Scientist: The target is a helix-turn-helix protein, a fold best known for binding DNA, and the site is chemically mixed. Oily residues such as L15, V64 and I66 sit close to basic R14, R32, K67 and R69, with acidic E56 and E65 nearby. An antibody has to bury grease there without stranding charge. The binder is a heavy and light variable pair, and numbering simply runs sequentially along each chain, not by an antibody scheme.

Target sequence: MNNNTSLEQSIVKRLSEYRRLSGVTQEELATRIGTKQPVISEFERMMNPPTLGFIERVANALGVEIKIRIQPGHTDDIYGGS
Starting design, heavy then light: VH: QVQLVQSGAEVKKPGSSVKVSCKASGGTLSNYYISWVRQAPGQGLEWMGWIFTTYGTTNYAQKFQGRVIITADESSNTAYMELNSLKSEDTAVYYCAKHLRDDDEDSDFIVIIGLDIWGQGTMVTVSS VL: DIVLTQTPLSLPVSLGDQASISCRSSQSVLNILGDNQLHWYLQKPGQSPKLLIYKVSDRFSGVPDRFSGSGSGTDFTLKISRVEAEDLGVYFCSQLTPGQPATFGAGTKLELK

Folding the sequences together gives this model.
């Protein structure tokens, strides 16, 4: 697994959590985006890696925008068999 | 600073439709959340829905679901609200307004908050 | 829907008075970031509403420091330390949480005695 999968998973989990705590159903979110409920369900279960554009549509439909900060890299810590 | 300039007053018959425009000047309409809020004479404010202009994502109040269509045209820098099947109780001033964005440095999200820029309002009168 | 109850509905004052307007929400207005999405507007006669306070207590640009907001839980207050003639009009609280339709209080008319 690479960092892109872990990043996408973190973003999707955060958006899914925000949707649930906001009381917005998957069906309502789908309506806002102009899609169908199974598409949201598959997105939240990470059935396939989502596009960045779809992530943005989900966020905007919840009234939020994702911030991405690019930082200088550090040597990965592989200490302890990670 | 962006200003929102709305189309002029309209007089409509019951059963017809109205489409109010909201043009951004002094800036672009891109990447905005635009709400439509109405105010019947002598009454309070009633939220109708919002649009995120870039993707056309909409969120409508349940009361207006099926009667309201909110759109945005970035090429003309204009948002629109269309209200169908008009009744006399739809007589009101209709406002467009832009949401303020809260970009807290410590947060992973930018969140929309209150309405910081309002159009001048458009009076729509529905009478037989 | 989140109901916002404003009191009083009419608040007669003399210029220079302190004024206090209450807004009570029927349920929490917290978002996931921990901010209360409770905002205040002033509408002067014949004008569009203008944003005064957002997120309970943050003054919008250009709003004088005689306006202050406070509150927690479901109880929120707008205070004006010394009312000026330009402050007369109708004050609305509003909420915007992502899972709920945006709603407004019924308004409080600040008017001269």
């Amino acid at each position: 697994m690479n960092n892109n999968t872990s990043l996408e998973q973190s973003i999707v989990k955060r958006l899914s959590e925000y949707r649930r705590l906001s009381g917005v159903t998957q069906e309502e979110l789908a309506t806002r985006i102009g899609t169908k409920q199974p598409v949201i369900s598959e997105f939240e279960r990470m059935m396939n890696p989502p596009t960045l554009g779809f992530i943005e549509r989900v966020a905007n439909a919840l009234g939020v925008e994702i911030k991405i900060r690019i930082q200088p890299g550090h040597t990965d810590d592989i200490y302890g068999g990670s | 600073q962006v200003q929102l300039v709305q189309s002029g007053a309209e007089v409509k018959k019951p059963g017809s439709s109205v489409k109010v425009s909201c043009k951004a000047s002094g800036g672009t309409l891109s990447n905005y959340y635009i709400s439509w809020v109405r105010q019947a004479p002598g009454q309070g404010l009633e939220w109708m829905g919002w649009i995120f202009t870039t993707y056309g994502t909409t969120n409508y109040a349940q009361k207006f679901q099926g009667r309201v269509i909110i759109t945005a045209d970035e090429s003309s820098n204009t948002a629109y609200m269309e209200l169908n099947s008009l009744k006399s109780e739809d007589t009101a001033v209709y406002y467009c307004a832009k949401h303020l964005r809260d970009d807290d440095e410590d947060s992973d999200f930018i969140v929309i908050i209150g309405l910081d820029i309002w159009g001048q309002g458009t009076m729509v009168t529905v009478s037989s | 829907d989140i109901v916002l109850t404003q009191t009083p509905l009419s608040l007669p004052v003399s210029l220079g008075d302190q004024a206090s307007i209450s807004c009570r929400s029927s349920q929490s207005v917290l978002n996931i970031l921990g901010d209360n999405q409770l905002h205040w507007y002033l509408q002067k006669p014949g004008q569009s509403p203008k944003l005064l306070i957002y997120k309970v207590s943050d003054r919008f640009s250009g709003v004088p420091d005689r306006f202050s907001g406070s509150g927690s839980g479901t109880d929120f207050t707008l205070k004006i330390s010394r009312v000026e003639a330009e402050d007369l009009g109708v004050y609305f609280c509003s909420q915007l949480t992502p899972g709920q339709p945006a709603t407004f209080g019924a308004g409080t008319k600040l008017e001269l005695k």

Colleague: One caution applies throughout: the structures and binding effects we discuss are computed predictions, not measurements. Each round changes the working design, and a change is kept only if it is predicted to bind better.

Scientist: Round 1 is heavy R101I, in the long CDR-H3 loop. How does it rank against the working design?

Colleague: Below it, by prediction. In the starting design, heavy R101 forms a salt bridge with target E65. With isoleucine the model can't place the residue reliably, so its new contacts are unknown. A bulky, oily side chain probably sits poorly beside an acidic residue. Arginine stays.

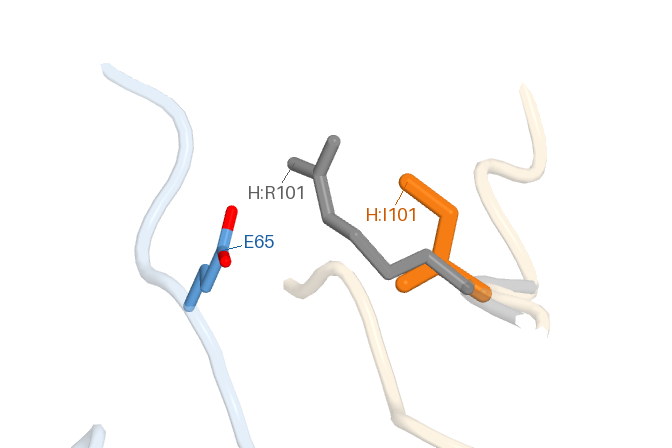
Heavy R101I in close-up, with the old side chain in gray, the new one in orange and target residue E65 in blue. The close-ups each come from a single predicted structure, whose polar contacts are dashed; the discussion ignores those that don't recur across predictions.

Scientist: Round 2 pairs two CDR-H3 changes, heavy D103Q and heavy I112L. What do they do to binding?

Colleague: Predicted binding becomes much weaker. Before the changes, heavy D103 makes a salt bridge with target K67, while heavy I112 pairs backbone to backbone with target G63 and packs against it. Neither new residue has a trustworthy position in the model. Glutamine gives up the negative charge that suits K67, which may contribute, but the round can't divide the blame between the two. Both revert.

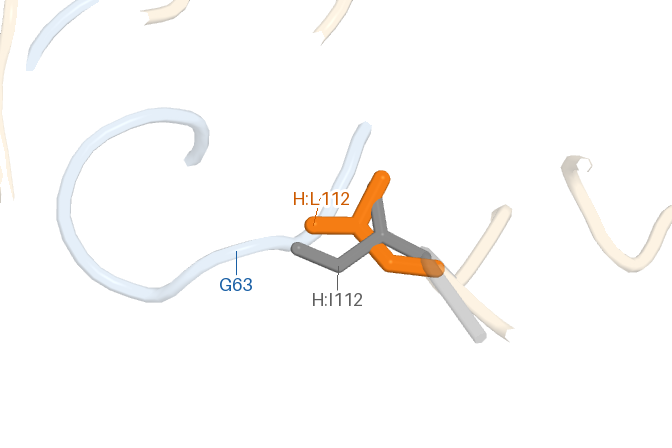
Heavy I112L in close-up, with target residue G63.

Scientist: Round 3 is heavy F109I in CDR-H3 with light I32R in CDR-L1. Is that worth synthesizing for tighter binding?

Colleague: No, it is predicted to bind worse. Heavy F109 rests on target R14, L15, V64 and I66; the isoleucine touches only target Y18. The light arginine still packs on target Y18 and L21 and adds a hydrogen bond to the backbone of L21, yet its neighbors light P98 and G99 lose their contacts with target S22 and R32. The smaller, non-aromatic side chain probably fills the oily patch less well, though the light change may share the cost. Neither is kept.

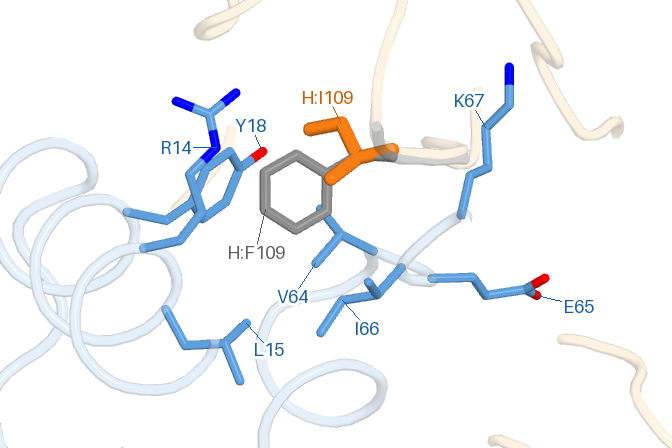
Heavy F109I in close-up, with target residues R14, L15, Y18, V64, E65, I66 and K67.

Scientist: Round 4 joins heavy I112M, in CDR-H3, to light L33G, in CDR-L1. Where does it rank?

Colleague: Above the working design, by prediction. The contacts at the changed positions don't explain why. Heavy M112 keeps the backbone pairing and packing with target G63 that I112 had, and light position 33 has no steady target contact either way. Elsewhere, heavy Y33 gains a hydrogen bond to the backbone of target V64. The benefit belongs to the pair, and both changes carry forward.

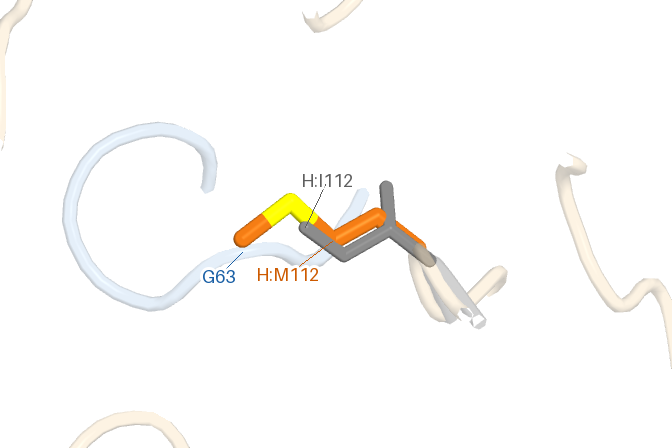
Heavy I112M in close-up, with target residue G63.

Scientist: Round 5 takes heavy D108W, in CDR-H3, together with light P98D, in CDR-L3. What is the consequence for binding?

Colleague: Much weaker binding is predicted. In the working design, heavy D108 forms a salt bridge with target R14 and pairs through its backbone with target K67. Tryptophan keeps the backbone pairing but only packs on R14. Light D98 gains a hydrogen bond to target Y18, and its backbone bonds to target S22 instead of R32. Heavy M112 also loses its backbone pairing with G63. Removing a negative charge beside basic R14 is a likely cost, but the two changes aren't separated. The working design is unchanged.

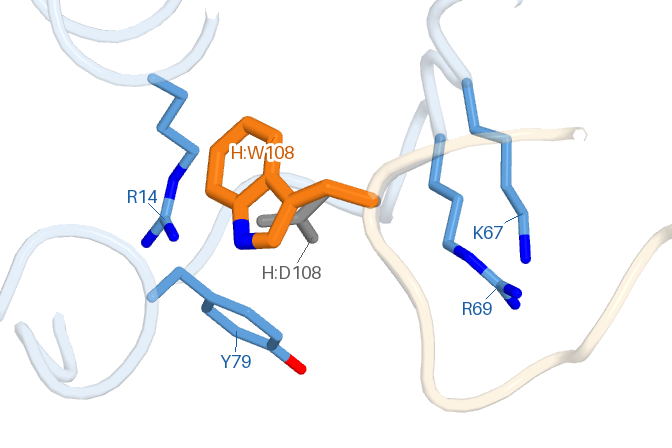
Heavy D108W in close-up, with target residues R14, K67, R69 and Y79.

Scientist: Round 6 is a single change in CDR-H2, heavy W50V. Would you synthesize it for tighter binding?

Colleague: No, the prediction is weaker binding. Heavy W50 packs on target A61, and valine has no steady target contact. The effect spreads, because heavy F109 also loses its packing on target L15 and I66. Valine is probably just too small to cover the surface that tryptophan covers. Tryptophan stays.

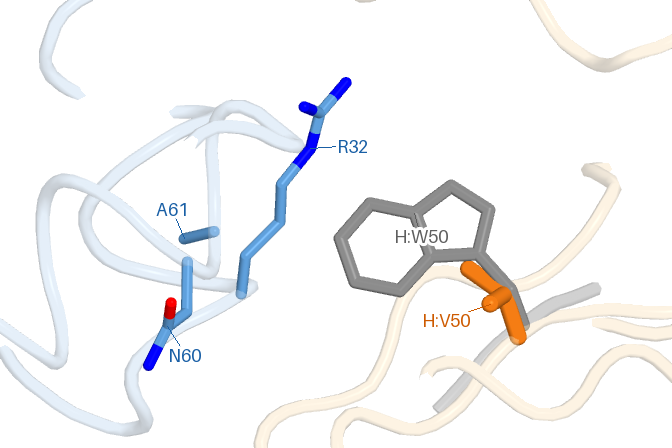
Heavy W50V in close-up, with target residues R32, N60 and A61.

Scientist: Round 7 is heavy E105Q, in CDR-H3. How does it rank?

Colleague: About level with the working design, by prediction. Heavy E105 reaches target R69 through a backbone hydrogen bond. In the glutamine version that bond is gone, leaving only faint contact with target K67 and R69. The acidic side chain makes no salt bridge to begin with, which may be why losing its charge matters little. With no predicted gain, glutamate stays.

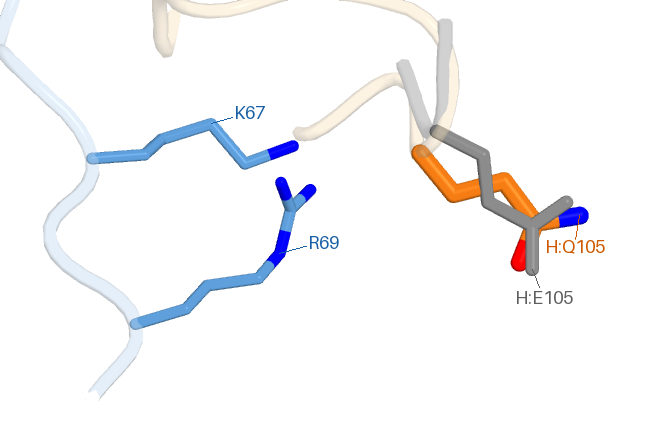
Heavy E105Q in close-up, with target residues K67 and R69.

Scientist: Round 8 combines heavy Y55W, in CDR-H2, with light P98A, in CDR-L3. What happens to binding?

Colleague: Essentially nothing, according to the prediction. Heavy Y55 hydrogen-bonds to target E56 and packs on E56 and R57. Tryptophan keeps that packing, extends it to target G53, and swaps the hydrogen bond to target N60. Light A98 drops the proline's packing on target Y18 and S22 but keeps its backbone hydrogen bond to R32. The heavy chain's large aromatic surface is retained, which fits a level result, though offsetting effects can't be excluded. Neither change is adopted.

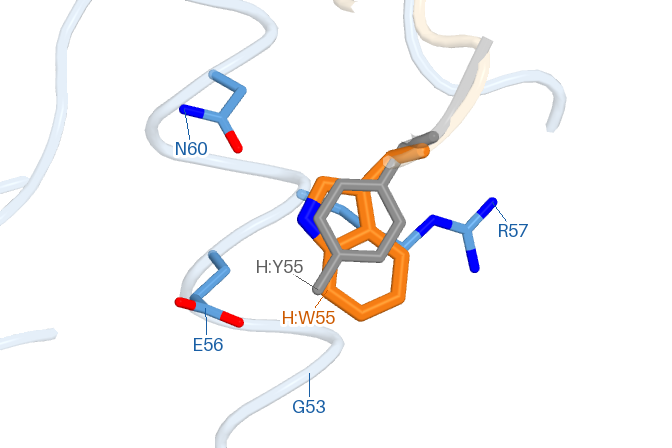
Heavy Y55W in close-up, with target residues G53, E56, R57 and N60.

Scientist: Round 9 is heavy D103E, in CDR-H3. Is it worth making if I want tighter binding?

Colleague: Probably not; predicted binding looks about the same. The aspartate's salt bridge with target K67 gives way to a backbone hydrogen bond to that same lysine. Nearby, heavy D106 picks up a salt bridge with target R14 and a backbone bond to K67, while heavy D104 and S107 lose theirs to K67. Glutamate keeps the negative charge near a basic patch, which plausibly explains the tolerance. Aspartate remains.

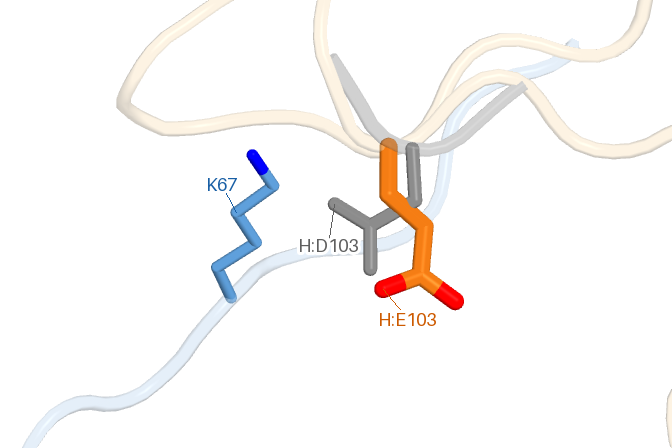
Heavy D103E in close-up, with target residue K67.

Scientist: Round 10 returns to CDR-H2 with heavy Y55L alone. Its rank?

Colleague: Roughly level, by prediction. Leucine loses the tyrosine's hydrogen bond to target E56 but still packs on E56 and R57. Heavy Y33 also loses its hydrogen bond to the backbone of V64. The preserved packing probably matters more here than the lost polar contact. Tyrosine stays, since leucine offers no predicted advantage.

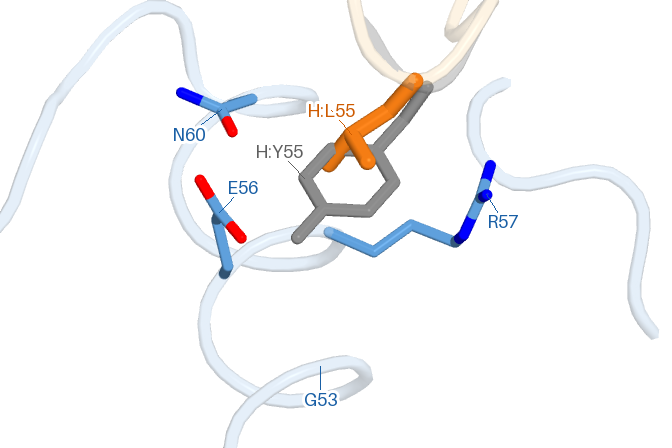
Heavy Y55L in close-up, with target residues G53, E56, R57 and N60.

Scientist: Round 11 is heavy R101A, in CDR-H3. What does it do to binding?

Colleague: Binding is predicted to stay about the same. The salt bridge between heavy R101 and target E65 disappears, and alanine makes no steady target contact in its place. So that salt bridge seems to add little net binding in the model. Alanine is small and may simply stay out of the way, unlike the isoleucine of round 1. Arginine is retained.

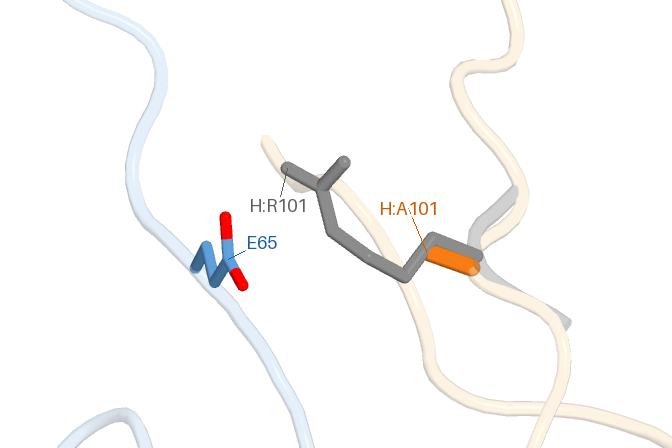
Heavy R101A in close-up, with target residue E65.

Scientist: Round 12 changes CDR-H3 neighbors, heavy I110Q and heavy V111I. Should they be synthesized for tighter binding?

Colleague: No, they are predicted to bind worse. Heavy I110 pairs through its backbone with target E65 and packs on E65 and K67. Glutamine keeps the pairing but packs only on K67. Heavy V111 goes from a faint touch on target G63 and V64 to real packing on V64 as isoleucine. Trading an oily side chain for a polar one is a plausible cost, but the pair isn't resolved. Both revert.

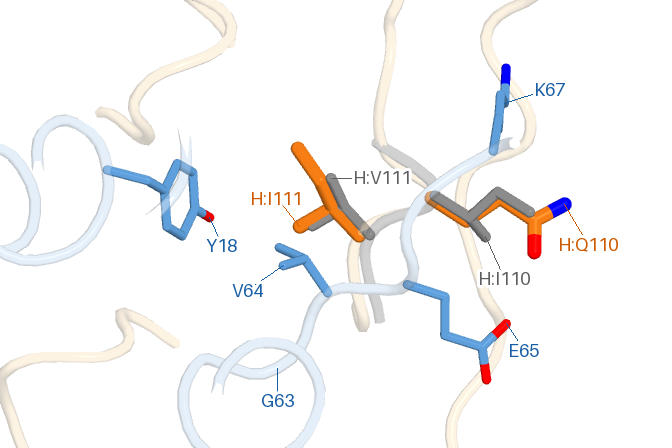
Heavy I110Q and V111I in close-up, with target residues Y18, G63, V64, E65 and K67.

Scientist: Round 13 is heavy R101I again, now on a working design that carries heavy M112 and light G33. Where does it rank?

Colleague: Below the working design, again by prediction. The salt bridge with target E65 is lost, and the isoleucine has no steady target contact. Alanine loses the same bridge without a predicted penalty, so the missing bridge alone doesn't account for this. The more likely problem is isoleucine's oily bulk beside an acid. Arginine stays.

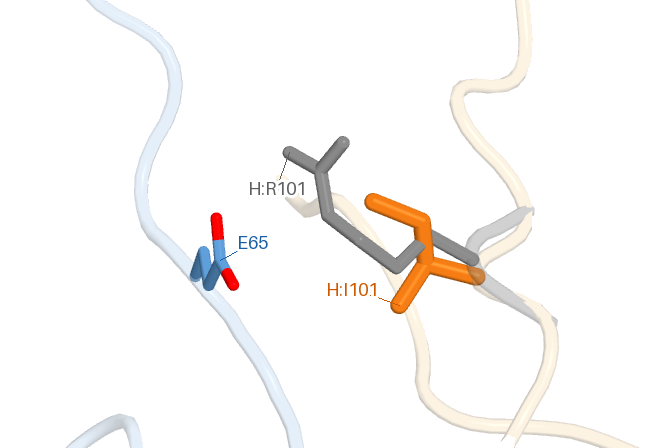
Heavy R101I on the later working design, in close-up with target residue E65.

Scientist: Round 14 pairs heavy Y33F, in CDR-H1, with heavy D106N, in CDR-H3. What is the effect on binding?

Colleague: Stronger binding is predicted. Heavy Y33 hydrogen-bonds to target N60 and to the backbones of N60 and V64. Phenylalanine gives those up but still packs on N60 and G63. Heavy position 106 has no steady target contact before or after. Elsewhere, heavy F52 gains packing on target E65 and heavy N59 a hydrogen bond to target R32. Those gains may help, but the contacts don't settle which change matters. Both carry forward.

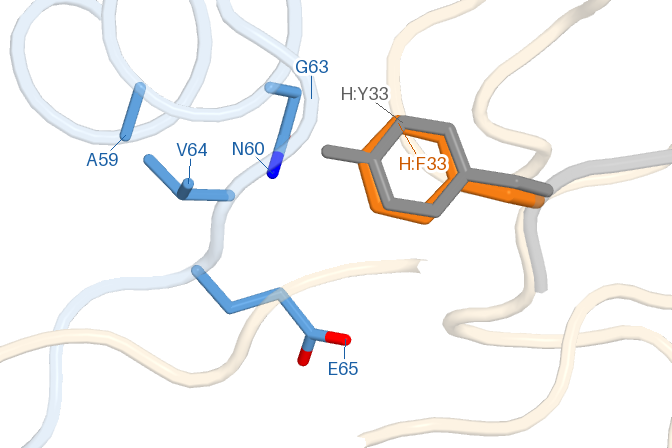
Heavy Y33F in close-up, with target residues A59, N60, G63, V64 and E65.

Scientist: Round 15 is heavy Y55F, in CDR-H2, with light P98G, in CDR-L3. Worth synthesizing?

Colleague: No, weaker binding is predicted. Heavy F55 loses the hydrogen bond to target E56 but keeps its packing on E56 and R57. Light P98 packs on target S22 and bonds through its backbone to R32; glycine leaves only glancing contact. Some backbone bonds form nearby, but heavy F109 and light N31 lose contacts with target Y18, and light I32 loses L21. Since leucine at heavy 55 was level without that hydrogen bond, suspicion leans toward the light glycine, which has no side chain to pack. That remains unproven. Both revert.

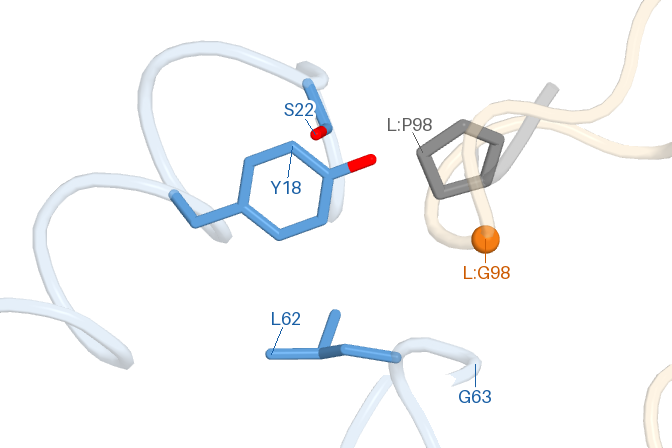
Light P98G in close-up, with target residues Y18, S22, L62 and G63.

Scientist: Round 16 is light I32G alone, in CDR-L1. How does it rank?

Colleague: Above the working design, by prediction. The isoleucine packs on target Y18 and L21; glycine loses that but makes a backbone hydrogen bond to target S22. Light G99 also gains a backbone pairing with S22, and heavy V111 now packs on V64. Removing the side chain may let the backbones come together more favorably. Glycine carries forward.

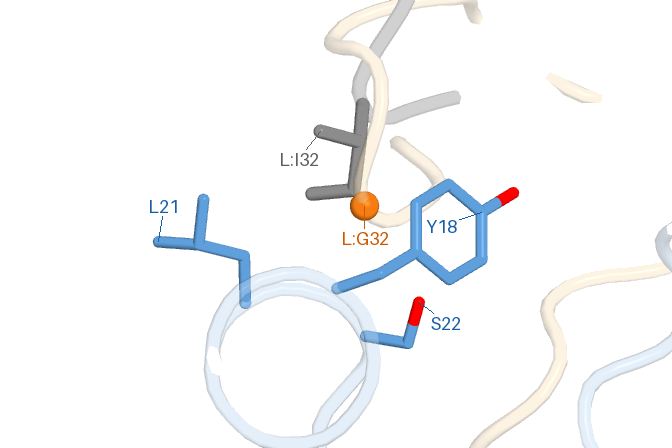
Light I32G in close-up, with target residues Y18, L21 and S22.

Scientist: Round 17 combines heavy Y55R, in CDR-H2, with heavy F109H, in CDR-H3. What happens to binding?

Colleague: It is predicted to become much weaker. Heavy Y55 holds its hydrogen bond to target E56 and packs on E56 and R57, while heavy F109 packs on R14, L15, Y18, V64 and I66. Neither replacement has a reliable modelled position. Histidine is more polar than phenylalanine and probably suits that oily patch less, but arginine at 55 could also contribute. Neither is kept.

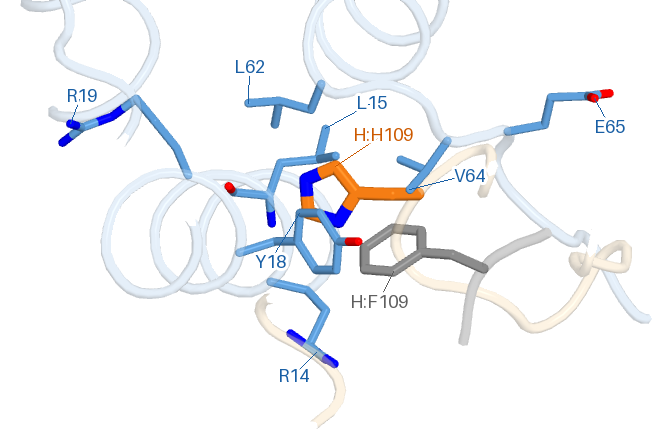
Heavy F109H laid onto the earlier design's pose, with target residues R14, L15, Y18, R19, L62, V64 and E65.

Scientist: So which design finishes as the overall best?

Colleague: The one from round 16, predicted to bind far better than the start. It carries heavy Y33F, D106N and I112M, and light I32G and L33G.

Final design, heavy then light: VH: QVQLVQSGAEVKKPGSSVKVSCKASGGTLSNYFISWVRQAPGQGLEWMGWIFTTYGTTNYAQKFQGRVIITADESSNTAYMELNSLKSEDTAVYYCAKHLRDDDENSDFIVMIGLDIWGQGTMVTVSS VL: DIVLTQTPLSLPVSLGDQASISCRSSQSVLNGGGDNQLHWYLQKPGQSPKLLIYKVSDRFSGVPDRFSGSGSGTDFTLKISRVEAEDLGVYFCSQLTPGQPATFGAGTKLELK

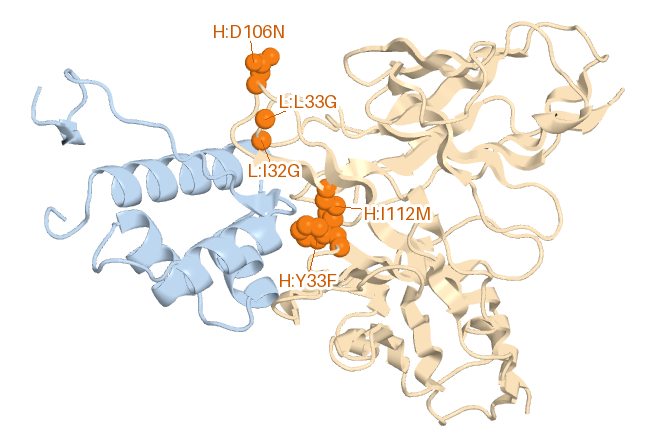
The whole final complex, with the target in pale blue, the binder in pale orange and the side chains that differ from the start as orange spheres.

Scientist: What does this target want from a binder, then?

Colleague: The predictions favor a broad aromatic anchor. Heavy F109 covers target R14, L15, Y18, V64 and I66, and both rounds that replaced it fared worse, though each carried a second change. Heavy W50 is clearer: shrinking it to valine is costly on its own. Heavy 55 needs packing on E56 and R57 more than a particular polar group, since leucine alone is level.

Scientist: And the charges?

Colleague: Keep acids facing the basic residues. Heavy D103 tolerates glutamate, while glutamine appeared only in a poor pair. Heavy D108 beside R14 also looks worth keeping, though its tryptophan test was paired too. Heavy 101, near E65, accepts arginine or alanine but not isoleucine, which fell short twice. Heavy E105 can lose its charge at little predicted cost.

Scientist: What about the remaining contacts?

Colleague: Keep heavy I110 and V111 oily, with backbone pairing to the target around E65; their only test was a joint one. Methionine at heavy 112 and phenylalanine at heavy 33 are favored, but each arrived with a partner. On the light chain, glycine at 32 is favored on its own evidence, next to S22. Proline at 98 is the cautious choice: alanine was level in a pair, while glycine and aspartate appeared in weaker ones. Above all, avoid putting oily bulk beside E65 or trimming the large side chains that cover the greasy surface.